The target is an Imm8 family immunity protein from Paenibacillus: MAIIPELKNVHVFAEGDVTGDFCISLVLDIGPADVSGADQFYATVGTAQGIADFLSTRPFIICRGFLVVPEFNLKAIKDCIQVRISECAKDDWAQTALSINRLFPWEYDEMKDYKLFS

The starting binder is a nanobody, numbered sequentially along its chain: EVQLVESGGGLVQPGGSLRLSCAASGFFPFIIFNIGWVRRAPGKGEELVARLKIAYNSTYYADSVKGRFTISADISKNTAYLQMNSLRVEDTAVYYCARILSSFSVPDKVSIWGQGTLVTVSS

Here is the predicted structure of the unmutated complex.
């Protein structure tokens, strides 16, 4: 029986405004739909230009956890995330969280991707 | 890689104050960190003193320090702080800044340790 992940909350952390071009951080509270409890997963959301500006001082990144949007619309962002994580359901939470981790880095996983940018 | 570097330790008399700093380096958004301070006294085990989920501004304090210590962060400087007031001899320890990983289904773990900074409280 698959564990259906639910996006239970999104915490938006912006260092600038979100009018026009932007690139901001999200923390996603995702857990099994039928139980209390959630793990944290990370996303970066921005307009194409906002993300380009964010990356302008770096030679490259491996682009995981990025959500490219035409404008800031929290409802649309949440809906998109819910659709994608629903496709990650597995037989237990650990396997489901590892599946989500392919899209949005899981807090509990030691994320080697960050080492590429230090 | 991500590194955590502590500073601000030293010798202080009982009743005194110190402020520890933990500077994070790397290309991580500091706001997503779950940051903590773990202390180890000579011959003792490790004690989680304080933890801050920066994104949530959510704190935890050990009972032994509650009301005396305050954890905070300055996101613009990628730095967490531990303000330690009303220090006691039993607070003497090496204090480590730590990045903590959490899941609702299993115990927390430390993914990154700082080098440690010594705090000595004696008259």

All structures here are computer models, and every effect on binding is predicted from them rather than measured.

The first mutant carries S103T and F104L in the binder's CDR3 loop. As long as this pair is included, the binder is predicted to underperform the starting design. Originally, S103 hydrogen-bonds to target D39, while F104 rests against target P32, G37, A38, D39 and W93. The mutant has no reliable placement on the target. Leucine may be a poor substitute for that broad ring, though threonine's extra methyl group could also matter.

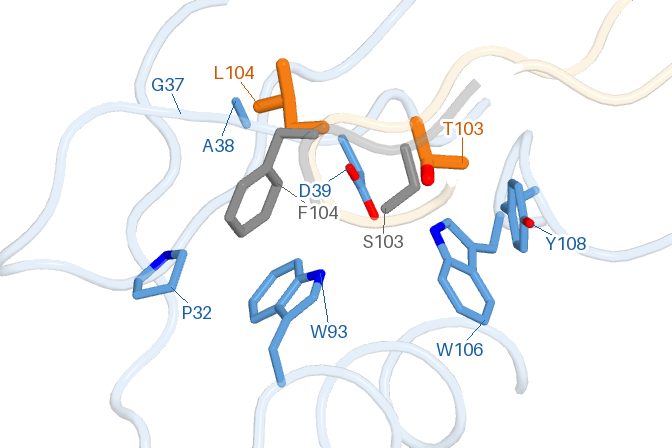
S103T and F104L overlaid on the earlier pose near target D39, W93 and Y108, with old side chains in gray, new ones in orange and target residues in blue. In every panel, a dashed line is a polar contact in that particular model; the text goes by what most predictions agree on, which may be fewer bonds.

After V106W and K109W, predicted binding deteriorates. Both original side chains lean on target Y108. With tryptophans in their place, the model cannot settle on a binding arrangement, perhaps because two large rings are hard to fit around one tyrosine.

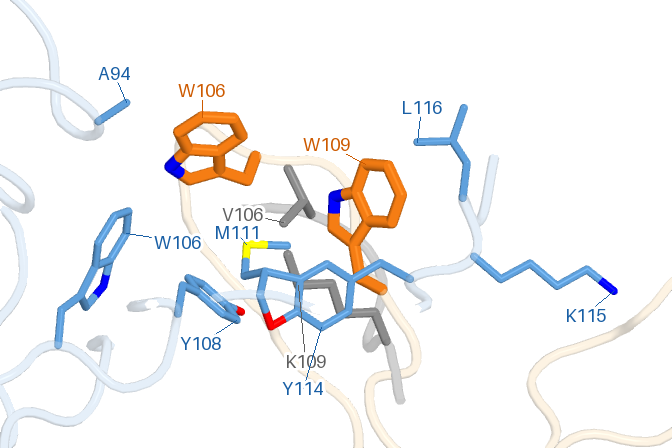
V106W and K109W with target Y108, M111, Y114 and L116.

In this model, N34L with S103D appears to leave the binder worse at binding the target. N34, in CDR1, only grazes target E107, whereas S103 hydrogen-bonds to target D39. An aspartate there could repel D39, but the mutant's placement is too uncertain to confirm this.

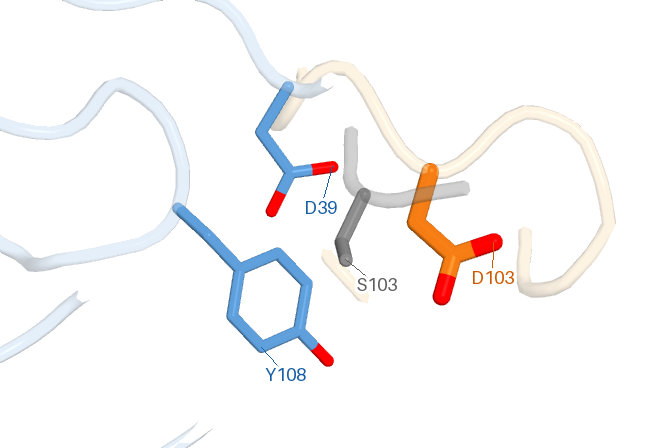
S103D overlaid on the earlier pose beside target D39 and Y108.

With I54L and K109R included, the binder is expected to outbind the starting design. L54, in CDR2, brushes target F13, where isoleucine made no lasting contact. K109 lay against target Y108, while R109 reaches target M111 and forms a salt bridge with D113, plausibly helped by arginine's long reach. The binder also shifts, bringing its F28 onto target Y42 and its F30 onto target S25 and V27, while its I31 and I32 give up contacts. Both mutations are kept, and this becomes the working design.

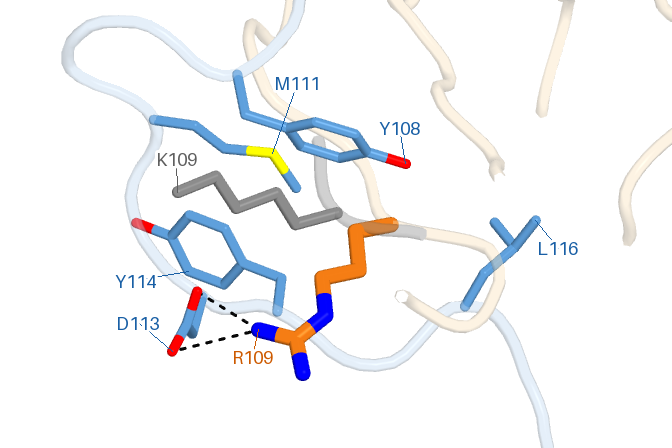
K109R with target Y108, M111 and D113.

Modelled binding improves after K53R and V106R, and both join the working design. R53 just reaches target Q40, where lysine had no consistent partner, and R106 lies against target Y108 as valine did. These small contact changes do not explain the gain.

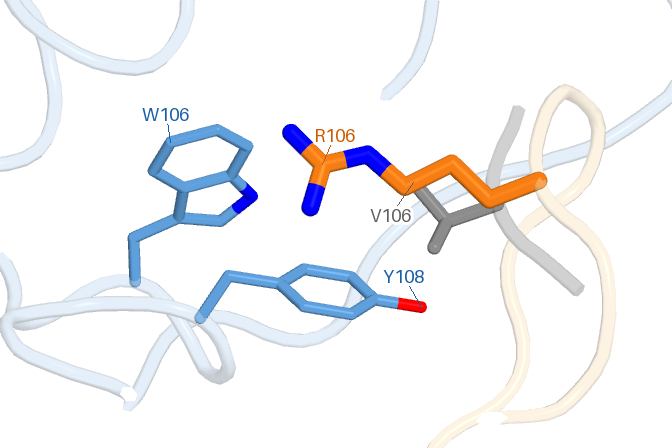
V106R beside target W106 and Y108.

L101V and D108Y appear, in the model, to make the binder better at binding the target. The smaller V101 still sits against target E107 and Y108. The binder's D108 barely reached target L116, and the tyrosine replacing it has no steady partner. Elsewhere, binder R53 gains a salt bridge to target E107, binder S102 makes a backbone hydrogen bond to the same glutamate, and binder F27 meets target F54, although some CDR3 contacts disappear. Trimming a side chain or removing a negative charge may help the binder settle around target E107. Both mutations carry forward.

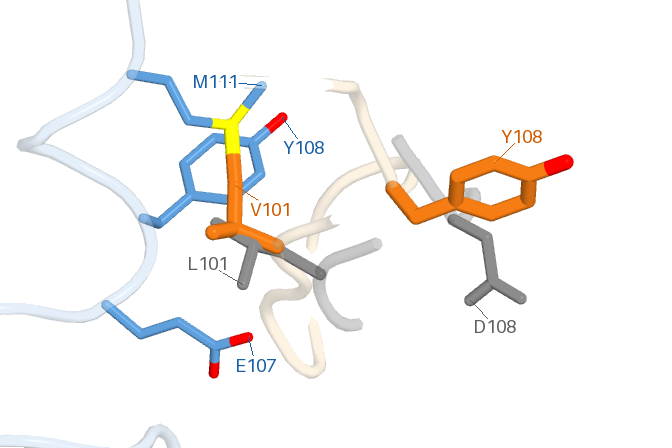
L101V and D108Y with target E107, Y108 and M111.

As long as it carries F30Y and R53K, the binder is predicted to fall far short of the working design. F30 lay across target S25, V27 and Y42. Tyrosine stays on Y42 but leaves the others, hydrogen-bonding to target T44 as the binder shifts. Lysine at position 53 loses the salt bridge to target E107. The new hydrogen bonds apparently do not repay these losses.

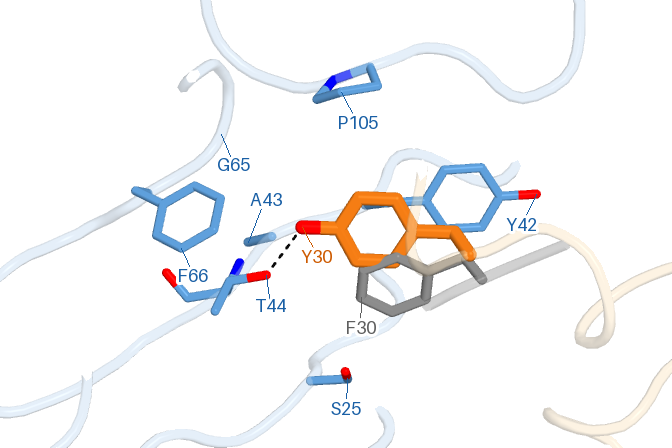
F30Y with target S25, Y42, A43 and T44.

Computed binding weakens after F28I and A55S. F28 covered target Y42 and P105, and isoleucine holds on to neither. S55 stays against target H11 and V27 and adds a hydrogen bond to Q40, but loses alanine's contact with F13. Binder N34 and R99 also lose hydrogen bonds, to target Q40 and Y42 respectively, so the serine may simply replace an existing partner for Q40.

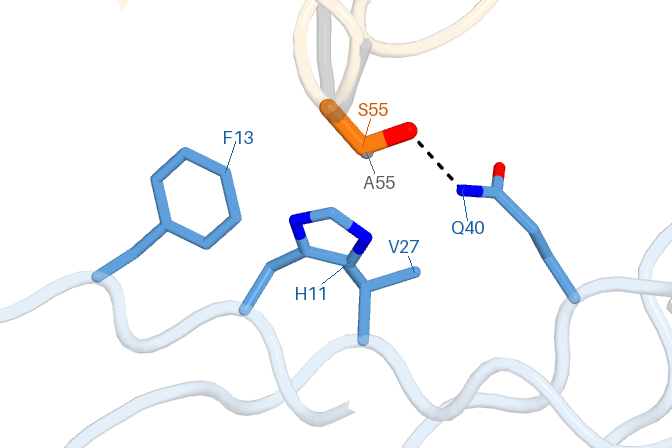
A55S among target H11, F13, V27 and Q40.

In this model, R109L and S111W appear to leave the binder much worse at binding the target. In the working design, R109 now lies along target Y108 and hydrogen-bonds to its backbone, which a leucine side chain cannot do. S111 only skims target K112. Both replacements gather against target Y108, M111 and Y114, but the binder moves and its F27 leaves target F54 and R58. The new hydrophobic contacts seem to come at CDR1's expense.

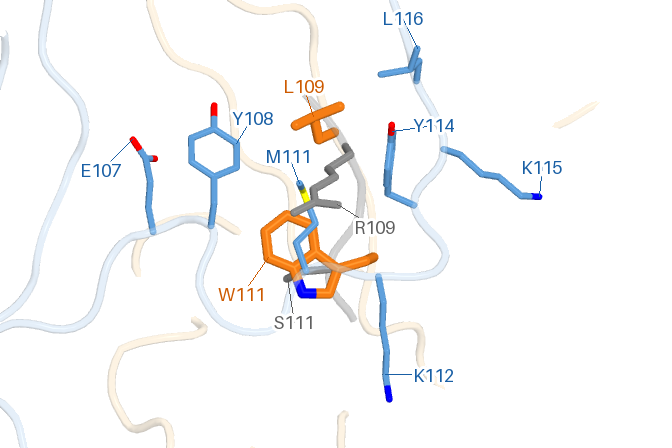
R109L and S111W with target Y108, M111, Y114 and L116.

With V101G and R109I in place, the binder is expected to trail the working design by a wide margin. Glycine keeps only a trace of valine's contact with target E107 and Y108, and I109 exchanges arginine's hold on target Y108 for contact with L116. The binder shifts, and its F30 comes off target S25 and V27. Loosening CDR3 may therefore unsettle CDR1 too.

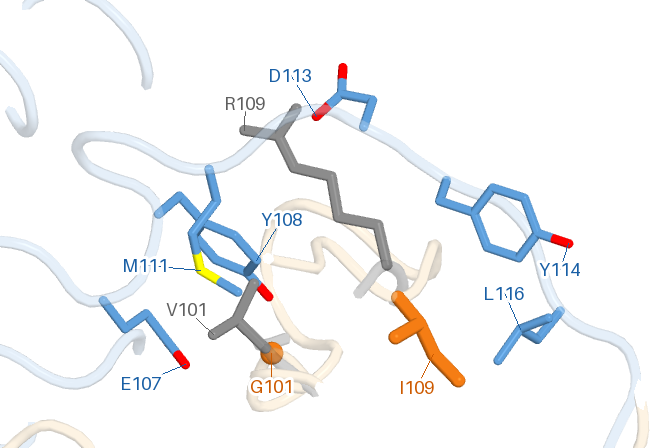
V101G and R109I with target E107, Y108 and L116.

Predicted binding deteriorates sharply after N34L and P107M, and no dependable complex emerges. N34 now hydrogen-bonds to target Q40 and Y42, a job leucine's nonpolar side chain cannot do. P107 makes a backbone hydrogen bond to target Y108, and its ring may hold CDR3 in shape. Either loss could be responsible.

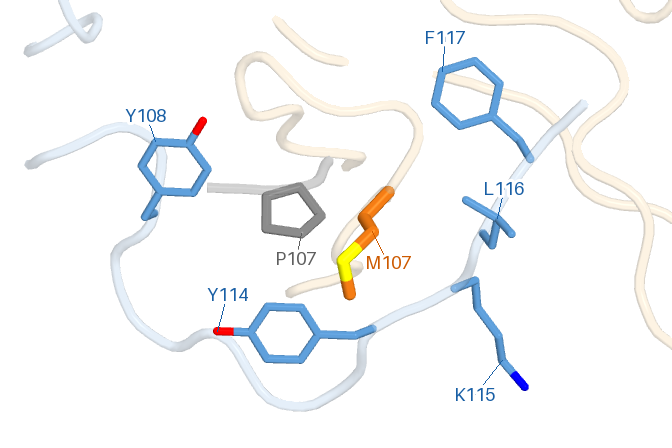
P107M with target Y108, Y114 and L116.

Pairing P29V with P107M appears to leave the modelled binder far worse at binding the target. P29 has only a glancing contact with target S25, and the mutant cannot be placed with confidence. Prolines restrict the backbone, so both loops may lose useful stiffness. P107M is shared with the previous mutant, which makes it a suspect, but it is not tested alone.

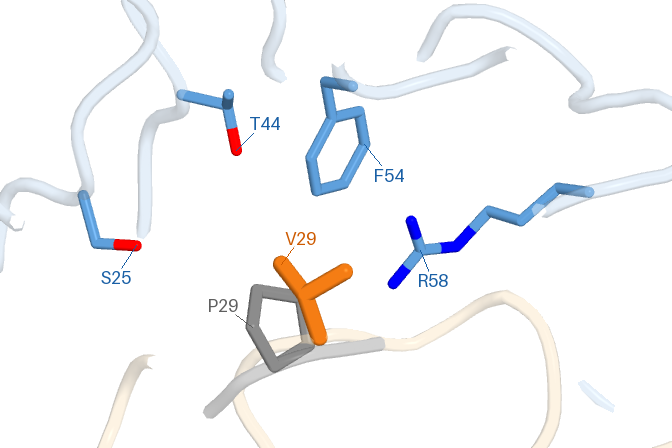
P29V with target S25, T44, F54 and R58.

As long as A55Y and R109Y are included, the binder is predicted to underperform the working design badly. The small A55 fits against target H11, F13 and V27, with a backbone hydrogen bond to H11. Tyrosine loses that bond and reaches toward target N9, possibly for lack of room. Y109 still touches target Y108 but hydrogen-bonds to the backbone of E107 instead. The binder shifts, and its F27 and F28 both lose contacts.

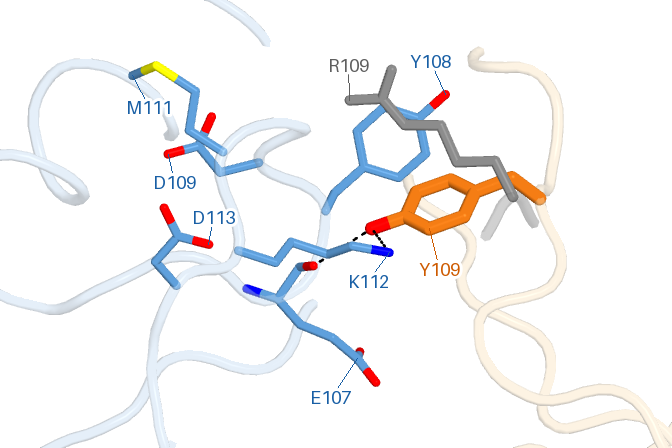
R109Y with target E107, Y108 and M111.

After G26R and S111G, computed binding drops steeply. R26 forms a salt bridge with target E110, where glycine had no stable contact, while position 111 goes from skimming target K112 to skimming M111 and Y114. In the shifted complex, binder F28 leaves target Y42 and P105, and binder F30 leaves target V27. An added salt bridge seems a poor trade for this aromatic packing.

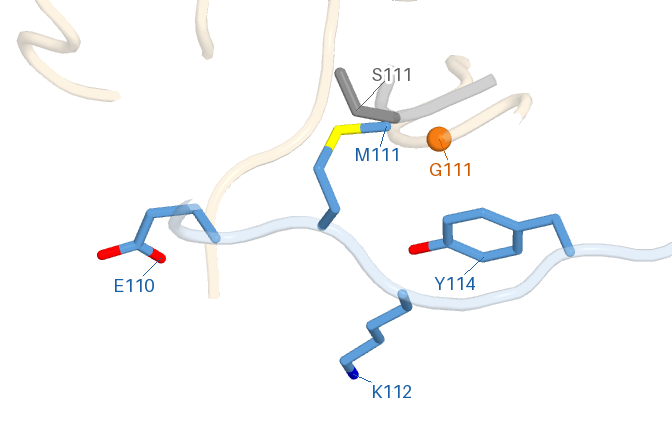
S111G with target E110, M111, K112 and Y114.

In this model, F27D and S102I appear to make the binder much weaker. F27 nestles among target F54, L55, R58 and I61. Aspartate keeps none of these contacts, probably because a short, charged side chain is ill suited to a mostly hydrophobic patch. I102 loses serine's backbone hydrogen bond to target E107 and makes only faint contacts.

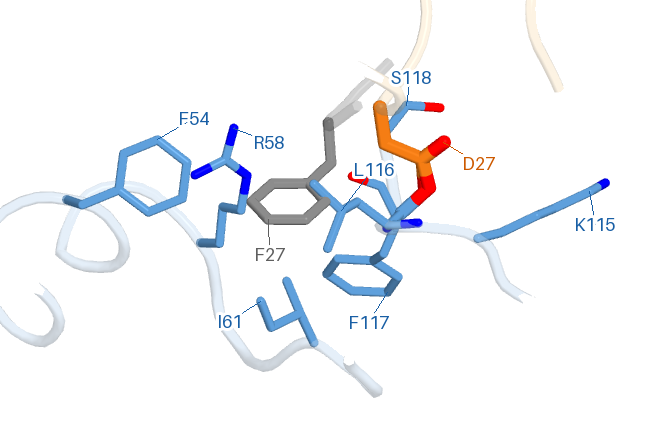
F27D with target F54, R58 and I61.

With F30V and R109Y, the binder is expected to lag far behind the working design. Valine lacks the ring that spanned target S25, V27 and Y42, and tyrosine replaces the arginine bonded to the backbone of target Y108. With no trustworthy structure for the mutant, the cause remains open.

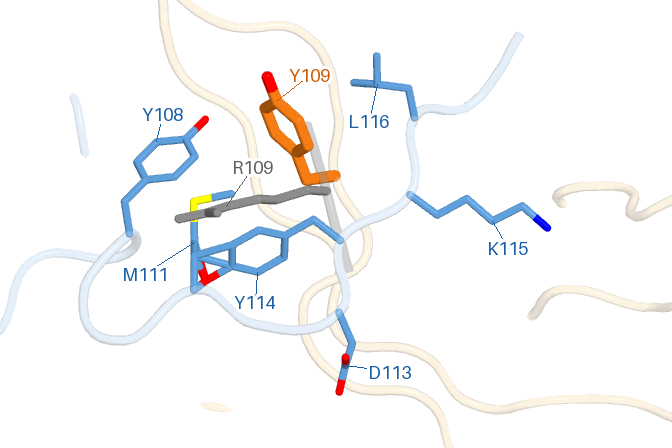
R109Y with target Y108, M111, D113 and Y114.

Modelled binding deteriorates greatly after F33K and F104H, and the binder finds no convincing position. F33 rested on target F13 and V27, a nonpolar surface likely to disfavor lysine's charge. Histidine is smaller and more polar than F104 and may fit less well against target P32 and W93.

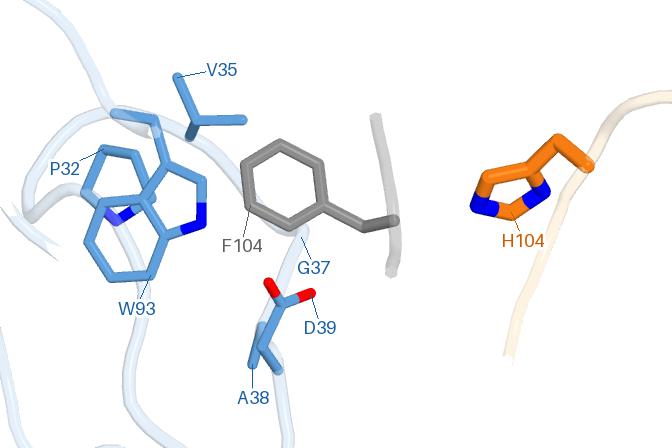
F104H overlaid on the earlier pose near target P32, G37, A38, D39 and W93.

The best design overall carries K53R, I54L, L101V, V106R, D108Y and K109R. It is predicted to bind far better than the start, with moderate confidence in the modelled interface. Its sequence is: EVQLVESGGGLVQPGGSLRLSCAASGFFPFIIFNIGWVRRAPGKGEELVARLRLAYNSTYYADSVKGRFTISADISKNTAYLQMNSLRVEDTAVYYCARIVSSFSRPYRVSIWGQGTLVTVSS

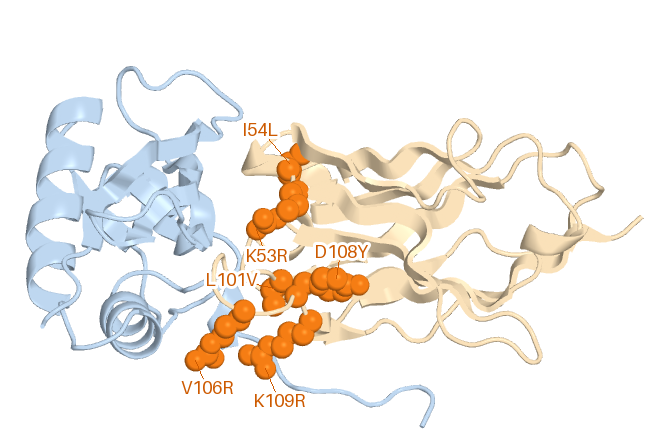
The final complex, with the target in pale blue, the binder in pale orange and the side chains that differ from the start as orange spheres.

Against this target, the predictions favor a binder with well-seated phenylalanines: F27 on the target's F54, L55 and I61 patch, F28, F30 and F33 across the strands bearing target F13, V27 and Y42, and F104 beside target P32 and W93. They also favor a small binder residue at 55, next to a Y56 that hydrogen-bonds to target D29.

Around target E107 and Y108, the favored binder offers a compact V101, a proline at 107 and arginines at 53, 106 and 109. It keeps polar side chains at N34, R99 and S103 to hydrogen-bond with target Q40, Y42 and D39. Because the mutations come in pairs, each single-position preference is an inference. Taken together, the predictions argue against putting charge on the hydrophobic patches, replacing the loop prolines, or adding bulk and new contacts that draw CDR1's aromatic rings off the target.